# Designing an antibody Fv against a bacterial ferredoxin

Target ferredoxin: MKVPVIEASDCILCEVCSEVAPSVFQLSDLGYVEIIEMSNYPENEINEAIKNCPKDCISWKEEPL

Starting Fv, numbered sequentially along each chain: VH: QVQLVQSGAEVKKPGSSVKVSCKASGGSINEGIFSWVRQAPGQGLEWMGWIFHVLGNTNYAQKFQGRVIITADESSNTAYMELNSLKSEDTAVYYCAKDELIYNPSGRLTGIGGLAIWGQGTMVTVSS VL: DIVLTQTPLSLPVSLGDQASISCRSSQSLYYPYGPTHLHWYLQKPGQSPKLLIYKVSNRASGVPDRFSGSGSGTDFTLKISRVEAEDLGVYFCSQRDFDADITFGAGTKLELK

All structures and binding effects here are computed; none are measured.

## The light-chain loops

The first candidate is VL G34K/P35Y, in CDR-L1. G34 grazes target E15, V16 and E19, and P35 rests on E15. The predicted outcome is a loss of binding. K34 meets target V16, and Y35 packs on E15 and hydrogen-bonds to E19, but VL H37 loses its bond to the target C14 backbone. Two large side chains may strain the loop, though their effects cannot be separated.

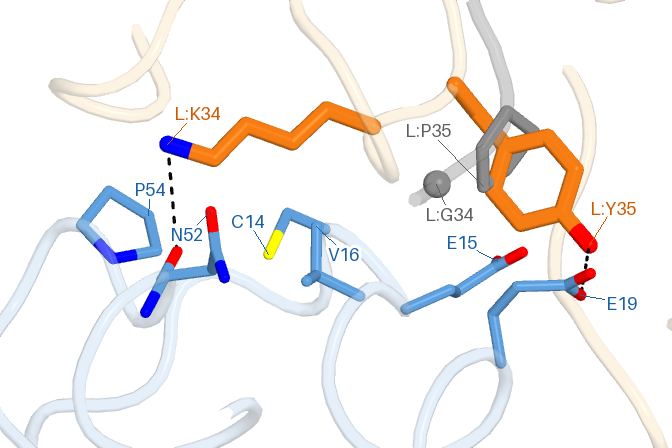
VL G34K/P35Y near target E15, V16 and E19, with old side chains gray, new ones orange and target residues blue. Throughout, dashed lines are the polar contacts of just the one model drawn; only those that persist from model to model count as bonds in the text.

Next is VL Y33E/D99V. Y33 lies against target V20, E48 and N52 and hydrogen-bonds to E48, while D99, in CDR-L3, brushes target I12 and K55. In the modelled complex, this variant reduces affinity. E33 keeps only the V20 packing and brings a negative charge near target E48, a likely penalty. V99, which skims I12, may also contribute.

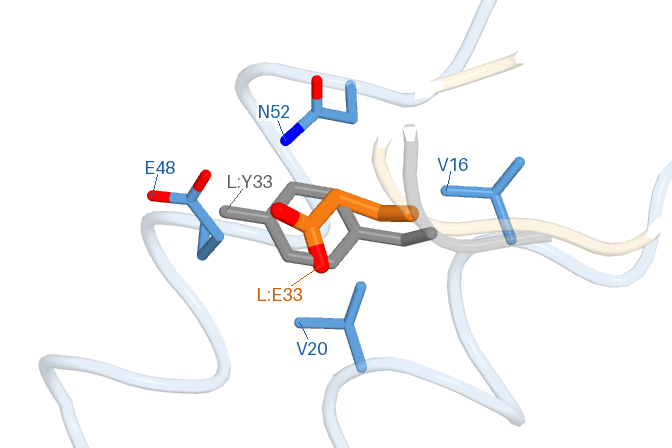
VL Y33E with target V20, E48 and N52.

VL F98Y adds a hydroxyl to a ring resting on target P54. With this substitution, predicted affinity holds steady. Y98 keeps P54 and also reaches target C14 and V16, but the hydroxyl finds no bonding partner, so the ring is probably what matters.

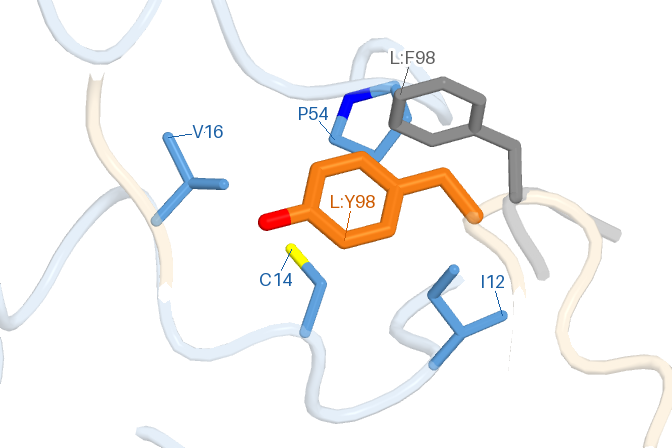
VL F98Y with target C14, V16 and P54.

## CDR-H2 and the light-chain loops

VH L55W comes paired with VL F98L. L55 sits against target A8 and Y32, and F98 against P54. Relative to the best design so far, still the starting Fv, the pair is predicted to bind far worse. No reliable bound arrangement emerges, leaving no contacts to explain why.

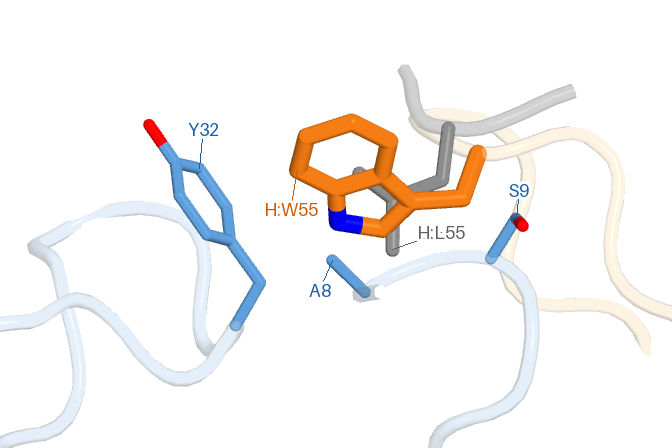
VH L55W with target A8, S9 and Y32.

VH V54N puts a polar amide in place of the valine touching target L30. Under this substitution, computed affinity goes down. The complex is too uncertain to read, though asparagine is plausibly a poorer neighbor for leucine.

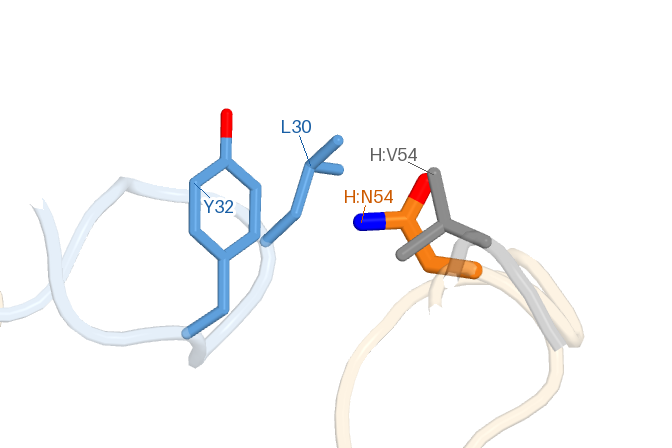
VH V54N with target L30 and Y32.

VL D99Y replaces the aspartate in glancing contact with target I12 and K55. This candidate is expected to bind more loosely. Y99 only skims I12, and the contacts offer little explanation. Both candidates lacking D99 fare worse, so it may support the loop or weakly attract target K55.

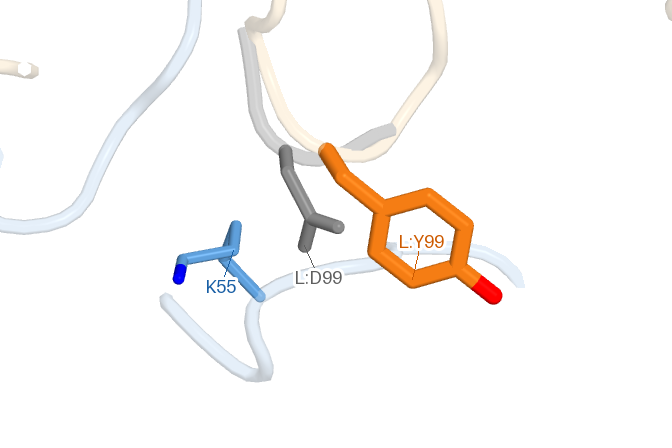
VL D99Y with target K55.

VL P35K changes the proline resting on target E15. The predicted outcome is no real change in binding. K35 forms salt bridges with target E15 and E19, while VL H37 loses its bond to C14. Exposed charges must shed water to pair, which may cancel their benefit.

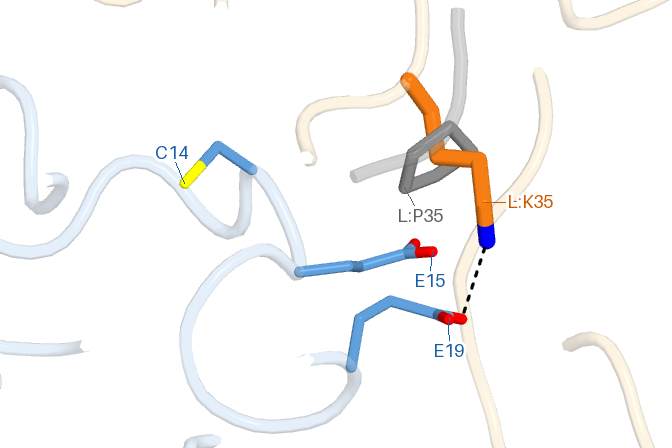
VL P35K with target C14, E15 and E19.

VL G34V adds a branched side chain where glycine hardly reaches target E15, V16 and E19. In the modelled complex, the variant enhances affinity, and it becomes the best design so far. V34 packs on target E15 and V16. VL Y31 gains contact with V16 and a bond to the N52 backbone, and VH N57 bonds to the target C11 backbone. VL P35 and H37 lose their contacts. A compact nonpolar group seems to fill the gap and reseat the loop, which the earlier lysine-tyrosine pair may have been too bulky to do.

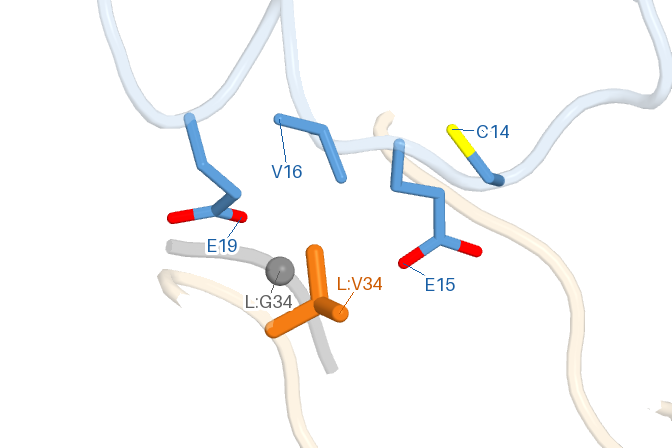
VL G34V with target E15, V16 and E19.

VH L55F puts a ring in place of the leucine against target A8 and Y32. With this substitution, predicted affinity falls sharply. As in the tryptophan candidate, no dependable complex emerges, suggesting that this site cannot accommodate a bulky aromatic.

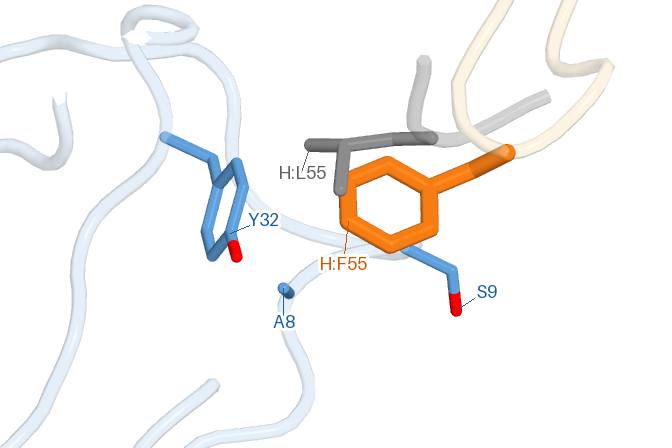
VH L55F with target A8, S9 and Y32.

## The heavy-chain loops around target L13 and G31

VH I112Y alters a CDR-H3 residue whose backbone hydrogen-bonds to target E15. Relative to the best design so far, it is predicted to bind better, and it is carried forward. Y112 keeps that bond, packs on target L13 and G31, and hydrogen-bonds to the G31 backbone. Nearby, VH F52 takes over target L30 from VH V54, and VH N57 gains a bond to the target A8 backbone. Tyrosine likely suits this spot because its ring covers nonpolar surface while its hydroxyl can reach the backbone that glycine leaves exposed.

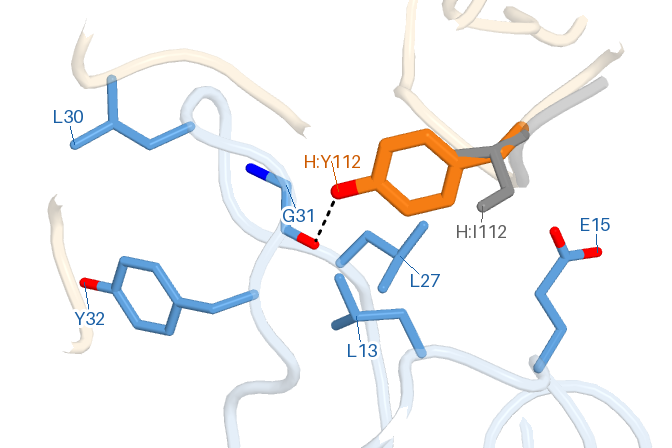
VH I112Y with target L13, E15 and G31.

VH G32P changes a CDR-H1 glycine that shares a backbone hydrogen bond with target L30. Under this substitution, computed affinity goes down. P32 touches target G31, but the bond disappears, as does VH F52's contact with L30. Proline lacks a backbone NH and restricts the loop, either of which could explain the loss.

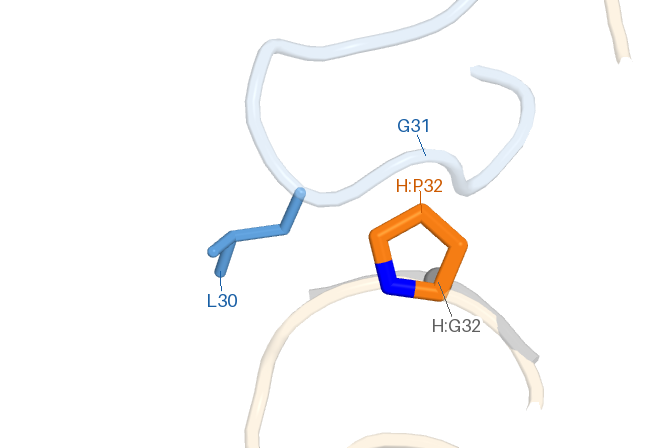
VH G32P with target L30 and G31.

VH F52G/N57Q changes two CDR-H2 residues. F52 lies against target L13, L30, G31 and Y32, while N57 touches S9 and bonds to the A8 and C11 backbone. This candidate is expected to bind more loosely. G52 makes no lasting contact, Q57 only brushes target A8 and G31, and VH R108 and Y112 lose their bonds to target Q26 and G31. Removing the ring probably leaves a hollow, though the longer amide may share responsibility.

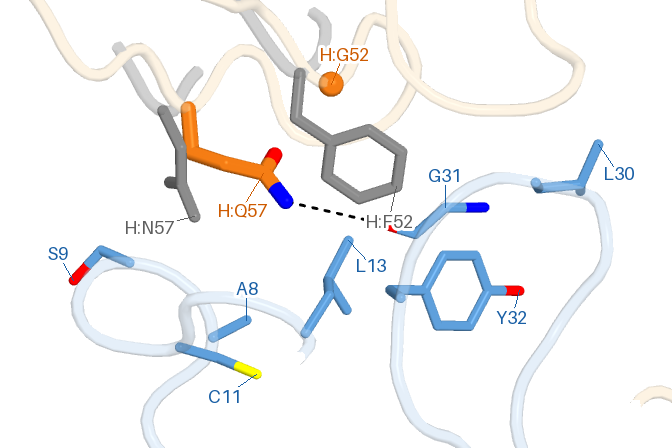
VH F52G/N57Q with target A8, C11, L13 and Y32.

## Around target P54, L30 and A8

VL Y31V shortens a CDR-L1 residue that packs on target V16 and P54 and bonds to the N52 backbone. The predicted outcome is a loss of binding. V31 only grazes V16, apparently lacking the reach and hydroxyl that let tyrosine span this patch.

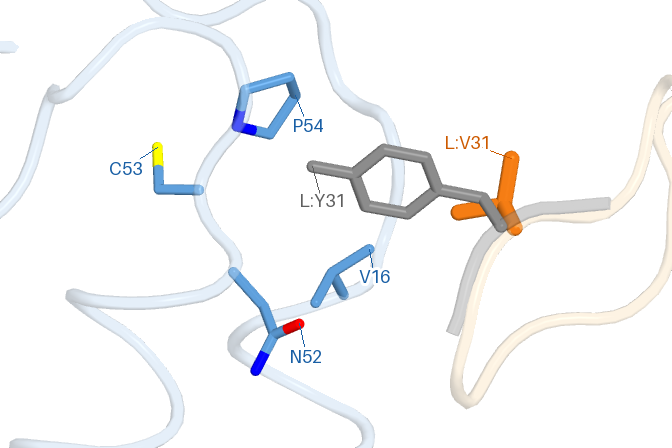
VL Y31V with target V16, N52 and P54.

VH T110A comes with VL F98E. T110, in CDR-H3, lightly touches target E15 and L27, and F98 rests on P54. In the modelled complex, this variant greatly reduces affinity. A110 remains peripheral, and E98 scarcely reaches target I12 and P54. Trading a ring for a charge on nonpolar surface is the likelier cause, although neither substitution is tested alone.

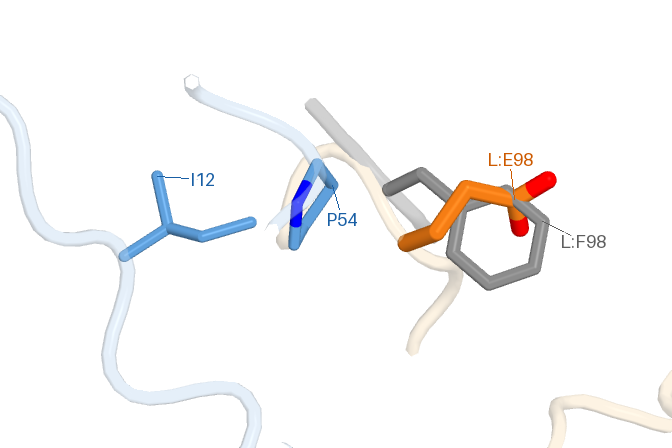
VL F98E with target I12 and P54.

VH E31Q is paired with VL A100G. E31, in CDR-H1, skims target D29 and L30, while A100, in CDR-L3, packs on target I12. With these substitutions, predicted affinity rises, and both are carried forward. Q31 bonds to the target D29 backbone and packs on L30, which VH V54 regains from VH F52. G100 largely gives up I12. Removing a negative charge near D29 plausibly helps, but the gain belongs to the pair.

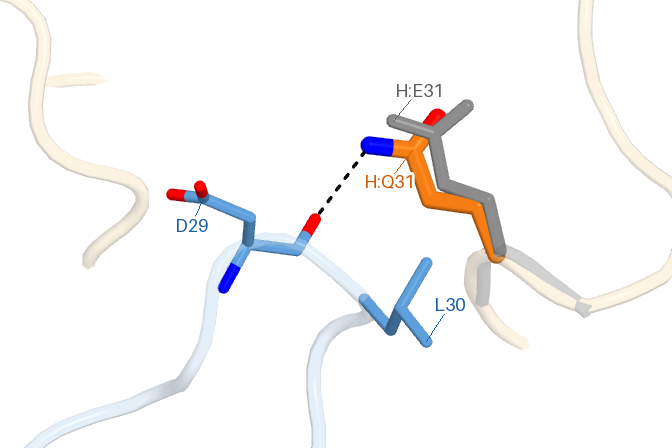
VH E31Q with target D29 and L30.

VH L55I reshapes the side chain against target A8 and Y32. Relative to the best design so far, it is predicted to bind about the same and is not kept. I55 preserves both contacts, although VH N57 loses its bond to target A8 and VL V34 leaves target E19. A leucine-sized aliphatic group seems to fit where rings do not.

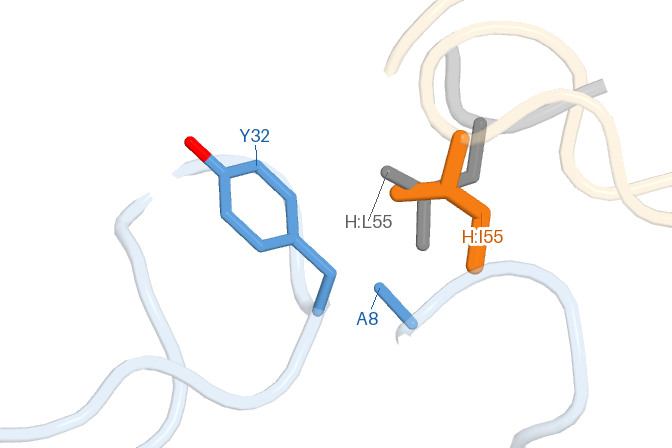
VH L55I with target A8 and Y32.

## What the target favors

The best design overall carries VH E31Q/I112Y and VL G34V/A100G. It is predicted to bind far better than the start, with a confidently modelled interface.

Final Fv: VH: QVQLVQSGAEVKKPGSSVKVSCKASGGSINQGIFSWVRQAPGQGLEWMGWIFHVLGNTNYAQKFQGRVIITADESSNTAYMELNSLKSEDTAVYYCAKDELIYNPSGRLTGYGGLAIWGQGTMVTVSS VL: DIVLTQTPLSLPVSLGDQASISCRSSQSLYYPYVPTHLHWYLQKPGQSPKLLIYKVSNRASGVPDRFSGSGSGTDFTLKISRVEAEDLGVYFCSQRDFDGDITFGAGTKLELK

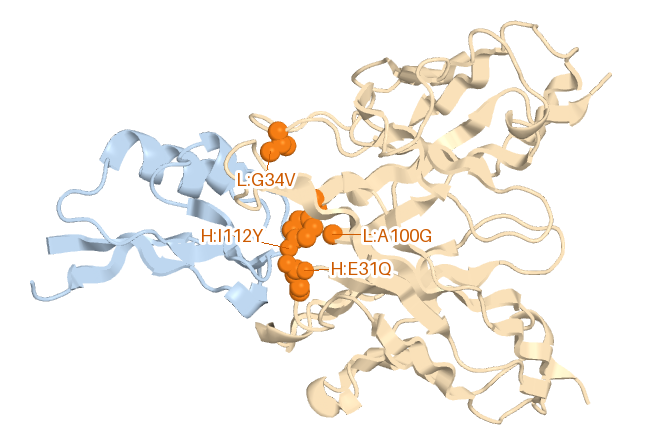
The whole final complex, with the target pale blue, the Fv pale orange and side chains that differ from the start as orange spheres.

On VH, the predictions favor tyrosine at 112 against target L13 and G31, glycine at 32 and valine at 54 beside target L30, and leucine or isoleucine at 55 against target A8 and Y32. Evidence from paired substitutions also supports keeping VH F52 and N57 and placing a neutral amide at VH 31, near target D29.

On VL, they favor tyrosine at 31 and compact valine at 34 around target V16, phenylalanine or tyrosine at 98 over target P54, aspartate at 99, and probably tyrosine at 33 beside target E48.

They disfavor aromatics at VH 55, proline at VH 32, asparagine at VH 54 and, less certainly, acidic side chains facing target D29, E48 or P54. Salt bridges from VL 35 bring no predicted gain, even on this acidic target. Well-fitted packing and hydrogen bonds to the target's backbone appear to matter more.